Shaping a nanobody to a gliding motility protein

The target, a gliding motility protein from a Flavobacteriales bacterium, presents a mixed surface of strands and loops, where aliphatic and aromatic side chains lie among acids, lysines and glutamines. A binder has to cover the greasy parts without depriving the polar groups of partners. Because every structure and binding effect here is a model prediction, experiments could tell a different story.

Target: MKLFFCFLFLISSILSFSNEKINEEIIDDIVTKISGYKNISIDFDLLYENISLDIKTNKKGKLILENDKFSIDLDEQIIINNGDIQWTYLKDINEVQISNNELTVGVSNLSDLFKISKNDYKILFLKDEVNFYLIELIPKTIKSFIKIQIKFQKQNKEISEIKVFDKEGGKFIYSINKLKYDLEINSFYFDTSKFPGIEIIDLR

Starting nanobody: QVQLQESGGGLVQAGGSLRLSCAASGSIVYFPRVGWYRQAPGKQREFVAISRGKKTKAAGSVKGRFTISRDNAKNTVYLQMNSLEPEDTAVYYCNVTQPVGSYWGQGTQVTVSA

Predicted structure:
């Protein structure tokens, strides 16, 4: 009986170590793929929820990302960041705000995902489901969000869902409809000359 | 849903002051951008003042006279309006913007008599 329990303990420890190594290899593959894109275009549906504030909002959007530069087109706004300057265009009032990167924008959280590094995040393997892996990224430094969860599909090896948990109890749930890479991108710039009567507010 | 209610409007003589309030349901910290706009009869709605992050800006026509501010504890945005002129007569609207939506109040009337 004592030998039997020792044998079961050894088998359990070996299986646990083997699973941890397999999980680490899966995480490494996912992180390598995500961080390896030169540029990316994502069409997405966004659900924002904050139960304590009684907010539930559905939007459609498109992200274009190259290095630290991005463009996000949402239903009501366009946000462009060239790595130094950010333009925030409000469609309903034909107004653009020009700001430095210092300003926090919740929508920009999606662009941070494609710059991840294992040095900057604690990465947890949450689930191995029939069709997908679920991993969790916890930033090691102060960010505008608490954590990110990524649903990674086994069949096509693509991200299908990104969930961002903000510090105010809200969740941004991005459902990925279409993902493209290796794009020809000319510039990350908001051309005000294309918007007659635009109100320009420079907050730099 | 986010709901906005302006208050503090009314009739004031030229040279006077008013402070407009915009009470928001929800935390103001959640709104990275808040702004004040106005619309006079027969004119298009125009920008008055904006607060985004630690930065503020006022329209040229009201610069030095109007100041936007926030009180996070009261979930309220303010517009302090000094040295009022008859040309400031309008309905004043507050607007808050977050990544997933833009929200407007119903407006408050400001009338500046000569």
């Amino acid at each position: 009986m004592k030998l039997f329990f020792c044998f079961l303990f050894l088998i359990s420890s070996i299986l646990s170590f083997s699973n941890e190594k397999i999980n680490e290899e899966i995480i490494d593959d996912i992180v390598t793929k995500i961080s390896g894109y030169k540029n990316i275009s994502i069409d997405f549906d966004l659900l924002y929820e904050n139960i304590s504030l009684d907010i539930k909002t559905n939007k459609k959007g498109k992200l274009i990302l190259e290095n630290d530069k991005f463009s996000i087109d949402l239903d009501e706004q366009i946000i462009i960041n060239n790595g130094d300057i950010q333009w925030t265009y409000l469609k309903d009032i034909n107004e653009v705000q020009i700001s430095n990167n210092e300003l926090t924008v919740g929508v920009s959280n999606l662009s941070d995902l494609f710059k991840i590094s294992k040095n900057d995040y604690k990465i947890l393997f949450l689930k191995d489901e029939v069709n997908f892996y679920l991993i969790e990224l916890i930033p090691k430094t102060i960010k505008s969000f608490i954590k990110i969860q990524i649903k990674f599909q086994k069949q096509n090896k693509e991200i299908s869902e990104i969930k961002v948990f903000d510090k105010e109890g809200g969740k941004f749930i991005y459902s990925i409809n279409k993902l493209k890479y290796d794009l020809e991108i000319n510039s990350f710039y908001f051309d005000t000359s294309k918007f007659p009567g635009i109100e320009i507010i420079d907050l730099r | 849903q986010v709901q906005l209610q302006e208050s503090g409007g009314g009739l004031v003589q030229a040279g006077g002051s008013l402070r407009l309030s915009c009470a928001a349901s929800g935390s103001i910290v959640y709104f990275p951008r808040v702004g004040w706009y106005r619309q006079a009869p027969g004119k298009q709605r125009e920008f008055v003042a904006i607060s985004r992050g630690k930065k503020t800006k006022a329209a040229g026509s009201v610069k030095g006279r109007f100041t936007i501010s926030r009180d996070n504890a009261k979930n309220t945005v303010y517009l302090q309006m000094n040295s009022l002129e008859p040309e400031d007569t309008a309905v004043y609207y507050c607007n808050v913007t977050q990544p997933v939506g833009s929200y407007w109040g119903q407006g408050t009337q400001v009338t500046v008599s000569a």

Residues are numbered sequentially along each chain, without an antibody numbering scheme. Each step alters the parent, meaning the best design so far, and all substitutions are in the binder.

Step 1. V100W enlarges a CDR3 valine that packs against target Y48, T57 and F172 and makes a backbone hydrogen bond to target K59. With V100W applied, binding is presumably maintained. Tryptophan covers the same three residues but loses the hydrogen bond, so its bulk seems to buy little. The parent stays.

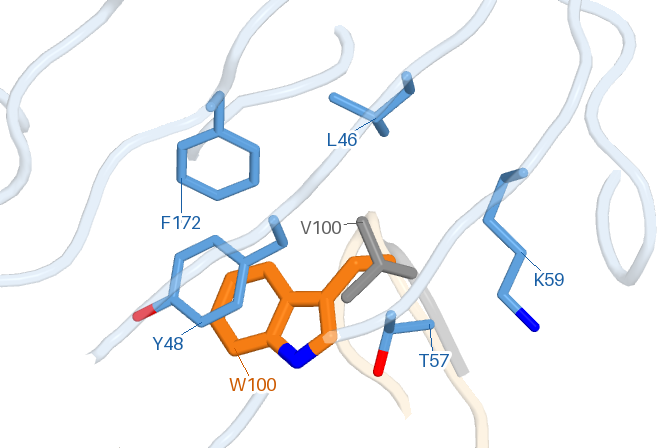
V100W beside target Y48, T57, K59 and F172, with the old side chain gray, the new one orange and target residues blue. Dashes in these pictures mark polar contacts in a single prediction; the text counts only contacts that most of the models share.

Step 2. S27W in CDR1 and Y103R in CDR3 replace residues that only graze target L53 and T57, respectively. The pair makes predicted binding essentially no different. W27 settles against L53, while R103 finds no lasting partner. Hydrogen bonds to target T88 and Q77 vanish elsewhere, perhaps offsetting the new packing. Neither substitution is kept.

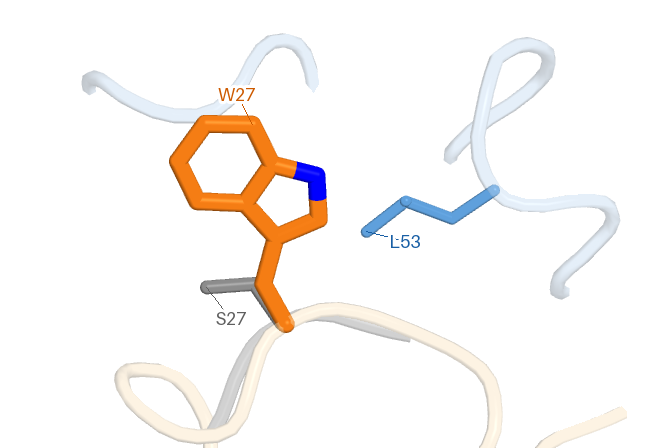
S27W near target L53.

Step 3. I50D puts an acid in CDR2, where isoleucine rests on target Q97 and L203. Following I50D, the binder is predicted to bind far more weakly. It cannot be placed reliably on the target, so its contacts are unknown. Pressing a carboxylate against leucine probably costs it water without supplying a partner. I50 stays.

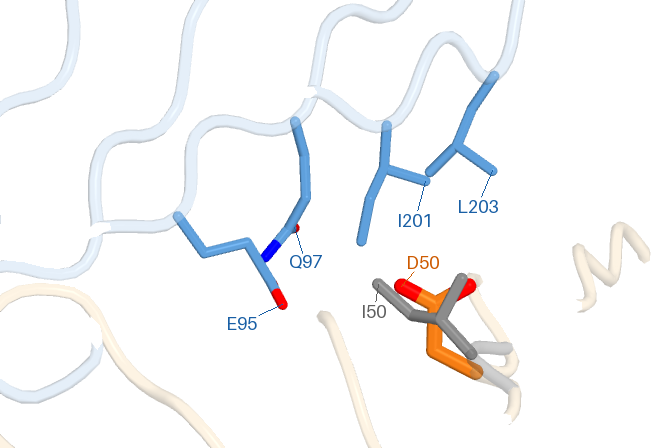
I50D, overlaid on the parent's pose, with target E95, Q97, I201 and L203.

Step 4. V100L, G101D and S102L rewrite the middle of CDR3. V100 lies on target Y48, T57 and F172, G101 has no stable contact, and S102 brushes target D92. With all three applied, modelled binding is enhanced. L100 packs on target L74 and F172, and its backbone bonds to target Q77. D101 hydrogen-bonds to target T57 and forms a salt bridge with K59, despite the nearby acid E76. L102 covers target L90. Both hydrophobic burial and charge pairing may contribute, and the triple variant becomes the parent.

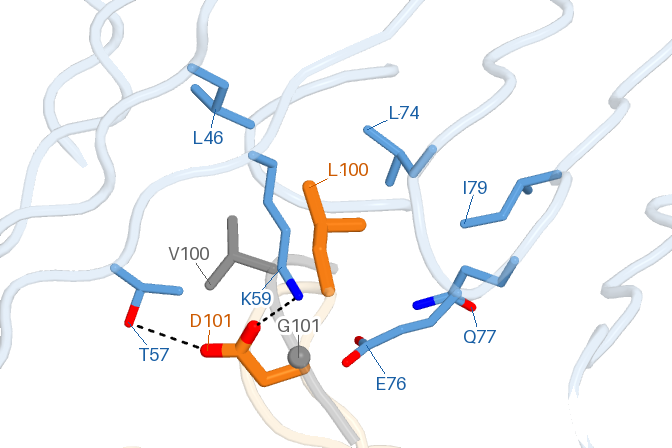
V100L and G101D among target L46, T57, K59, L74, E76 and Q77.

Step 5. Y30S, R33Y and L100K come together. In CDR1, Y30 skims target V105 and E168, and R33 forms a salt bridge with target E95; L100 sits on target L74 and F172. The combination makes predicted binding far weaker. No dependable pose emerges. A lost salt bridge and a charge in a greasy site are both plausible causes, and the parent stays.

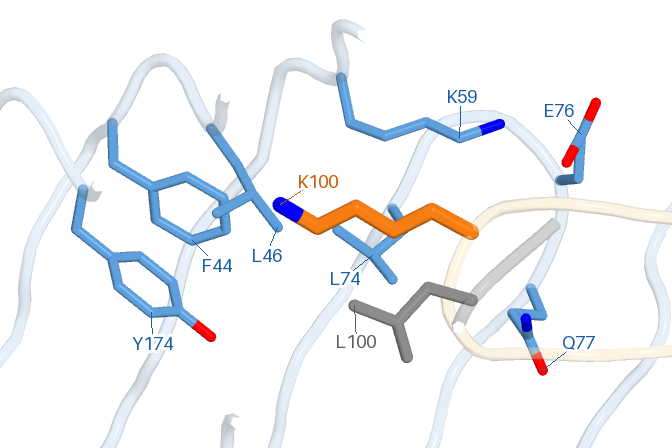
L100K, overlaid on the parent's pose, with target L46, K59, L74, E76 and Q77.

Step 6. R33Q and L100K alter the same partner of target E95 and the same leucine on target L74 and F172, leaving Y30 alone. Following this pair, the binder is expected to bind far more weakly. Q33 trades the salt bridge for a hydrogen bond to target Q97, and K100 lies against target Y48, V107 and F172, none of which can neutralize it. Either change could be responsible, and both are dropped.

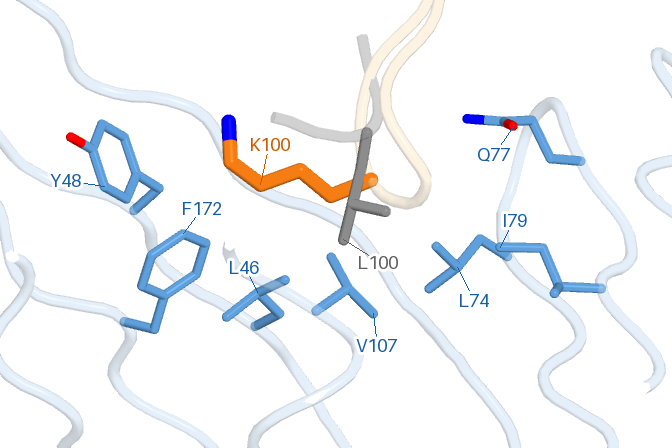
L100K among target L46, Y48, L74, V107 and F172.

Step 7. T56I replaces a CDR2 residue at the edge of target L203, while D101E lengthens the acid that engages target T57 and K59. With both applied, binding is presumably maintained. I56 makes no persistent contact. E101 loses the hydrogen bond to T57 but keeps the salt bridge and remains near target E76, so the charge balance appears little changed. The parent stays.

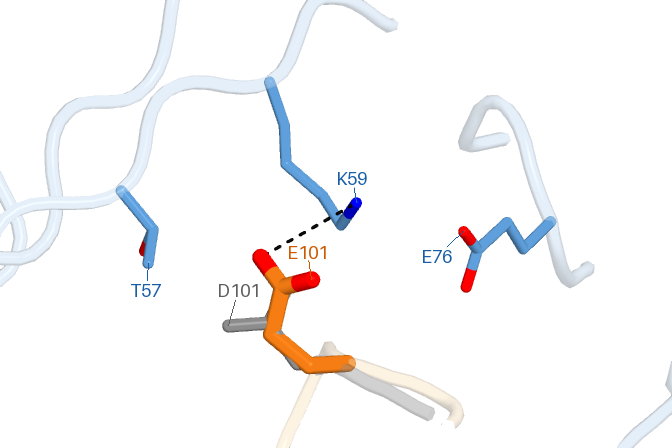
D101E with target T57, K59 and E76.

Step 8. L100W and L102M exchange the leucines that rest on target L74 and F172 and on target L90, respectively. They leave predicted binding about the same. W100 spreads over target L46, I72, L74, G106, V107 and F172 but loses the backbone bond to Q77, and M102 still covers L90. The site seems to accept a large hydrophobe without rewarding the extra contact. Both leucines remain.

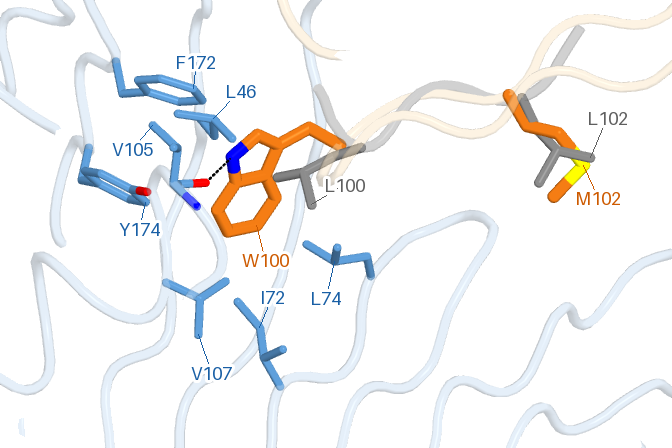
L100W and L102M, with target L46, I72, L74, V107 and F172.

Step 9. P99Y replaces a proline lying on target Y48 and F172, and D101S removes the acid that pairs with target K59 near E76. Following these substitutions, the binder is predicted to bind more strongly. Y99 retains the proline's partners, reaches target I55 and E168, and hydrogen-bonds to E168. S101 touches its neighbors only lightly. Tyrosine's ring and hydroxyl plausibly suit this mixed patch, though relief of repulsion from E76 may also help. This is the new parent.

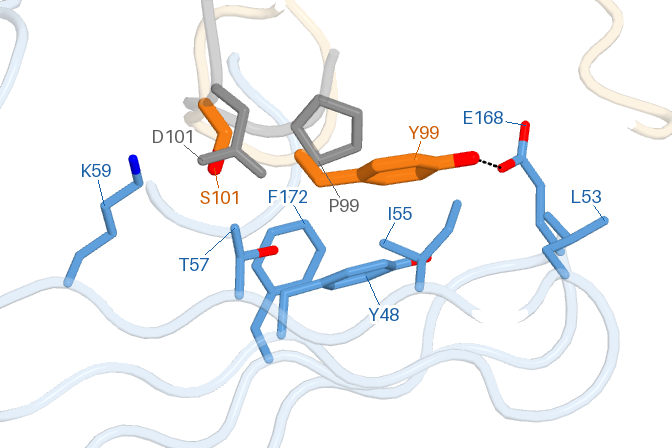
P99Y and D101S with target Y48, I55, T57, K59, E168 and F172.

Step 10. R33H, I50L and L100G are combined. R33 now leans on target Q97, I50 on target Q97, I201 and L203, and L100 on target L46, L74, V107 and F172. With these applied, modelled binding is greatly reduced. H33 and L50 preserve their predecessors' contacts, whereas glycine leaves the hydrophobic cluster uncovered and may loosen the loop. That makes L100G the likeliest cause, though it is not tested alone. The parent stays.

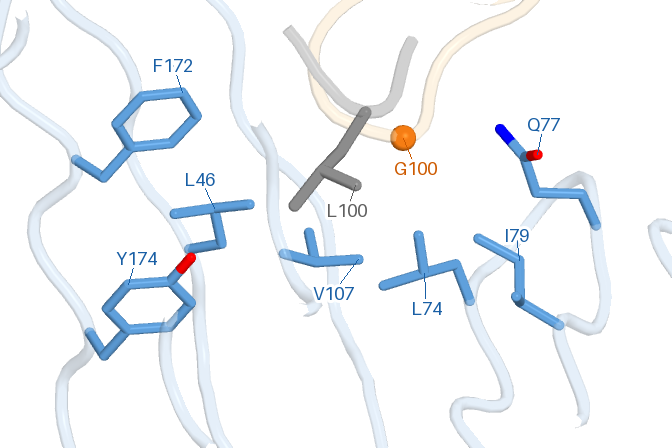
L100G with target L46, L74, Q77, V107 and F172.

Step 11. S27D and S101N change two lightly engaged serines, one near target L53 and the other near target T57 and K59. L102F replaces a leucine that packs on target E76, Q77 and L90, with a backbone bond to E76. The set makes predicted binding weaker. D27 remains peripheral, and N101 gains hydrogen bonds to T57 and K59. F102, however, loses the backbone bond and the Q77 contact, and binder Y99 leaves target I55. The new bonds may not repay the disturbed packing. None is kept.

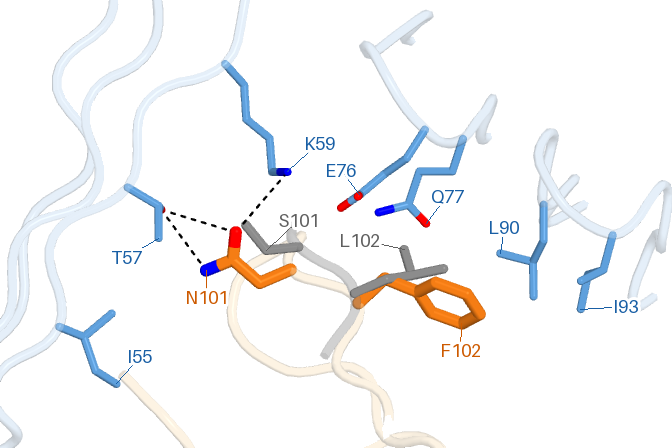
L102F and S101N with target T57, K59, E76, Q77 and L90.

Step 12. I28V trims a CDR1 residue with no lasting target contact, and L100D puts an acid in place of the leucine on target L46, L74, V107 and F172. Following both, the binder is expected to bind more weakly. V28 is equally disengaged. D100 hydrogen-bonds to target Q77 and, through a backbone bond, K59, but retains only L74 of the hydrophobic cluster. Lost burial is the probable cost, and the parent stays.

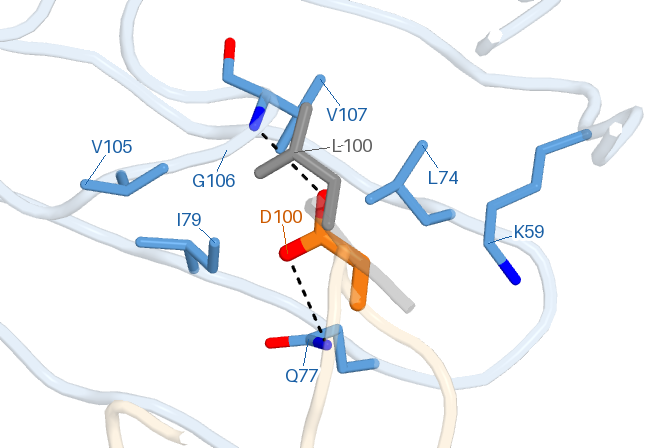
L100D with target K59, L74, Q77 and V107.

Step 13. K55Q alters a CDR2 lysine that packs on target L203 and bonds to its backbone. Y99T and L100N replace the CDR3 pair spanning target Y48, I55, E168 and the cluster around F172. With all three applied, binding is presumably much reduced. Q55 hardly reaches L203, T99 keeps only Y48, and N100 keeps just L74 and the backbone bond to Q77. Contacts thin at every substituted position, so the loss may be shared. The parent stays.

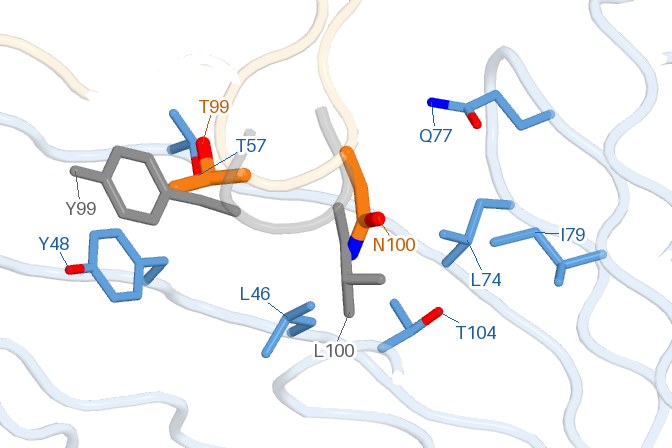
L100N and Y99T with target L46, Y48, T57, L74 and Q77.

Step 14. T97N changes a threonine at the base of CDR3 that only just reaches target Q77. T97N makes predicted binding stronger. Asparagine hydrogen-bonds to Q77, probably because its amide extends farther than the hydroxyl did. Other contacts shift too: binder Y103 bonds to target T57 and binder V29 meets target L53, while binder Y99 leaves target F172. This variant becomes the parent.

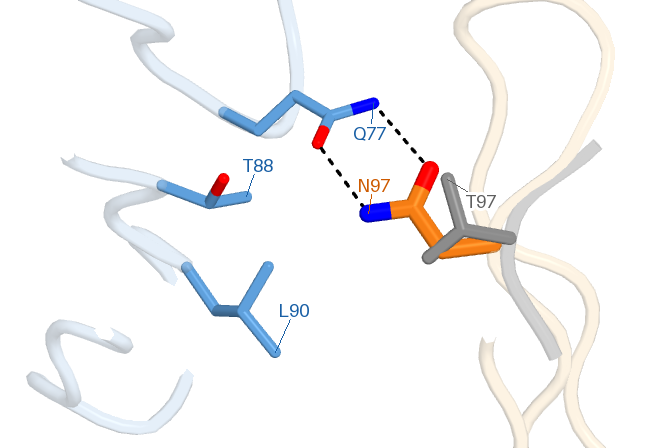
T97N with target Q77, T88 and L90.

Step 15. S101Y places a ring where serine lightly touches target T57, K59, E76 and Q77. Following S101Y, the binder is predicted to bind far more weakly. Y101 packs on target Y48, T57 and K59, but binder N97 loses its bond to Q77 and binder Y99 slips off target I55. The ring apparently gains its contacts by displacing the surrounding loop. S101 stays.

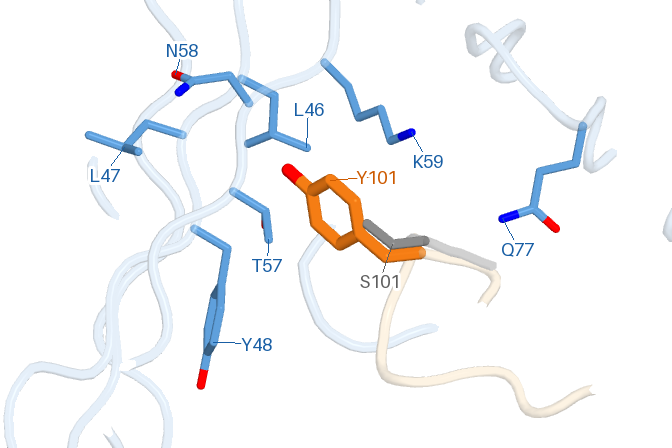
S101Y with target Y48, T57, K59 and Q77.

The best design is the one from step 14, carrying T97N, P99Y, V100L, G101S and S102L. It is predicted to bind far better than the start, and its interface is modelled with confidence.

Final nanobody: QVQLQESGGGLVQAGGSLRLSCAASGSIVYFPRVGWYRQAPGKQREFVAISRGKKTKAAGSVKGRFTISRDNAKNTVYLQMNSLEPEDTAVYYCNVNQYLSLYWGQGTQVTVSA

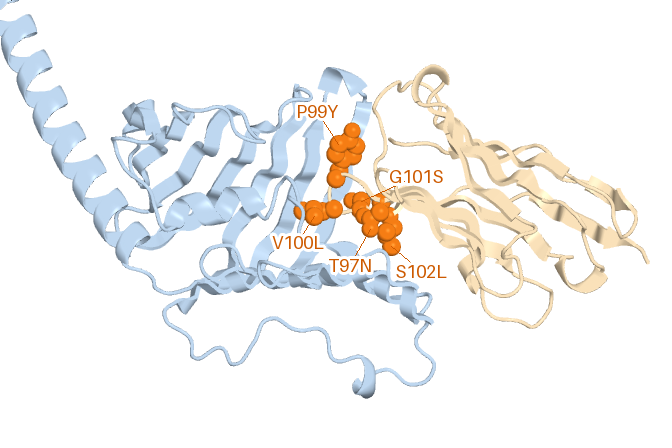
The final complex, with the target pale blue, the binder pale orange and side chains that differ from the start as orange spheres.

For this target, the predictions favor a CDR3 that matches each patch in turn. Binder position 100 suits a hydrophobe against target L46, L74, V107 and F172; leucine suffices, and tryptophan brings no evident gain. They favor tyrosine at binder 99 for target Y48, I55 and E168, leucine at 102 over target L90, and asparagine at 97 to bond with target Q77. Of these, only the asparagine's benefit is isolated. At binder 101, serine serves, and a salt bridge appears dispensable.

Outside CDR3, the favored design keeps binder I50 on target Q97 and L203, binder K55 and K57 bonded to the target's C-terminal backbone, and framework Y37, F47 and W104 around target I93, E95 and I201. The predictions argue against an acid at binder 50, tyrosine at 101 and, from combined substitutions, glycine or polar and charged residues at 100. New contacts seem most useful when they leave the surrounding packing largely intact.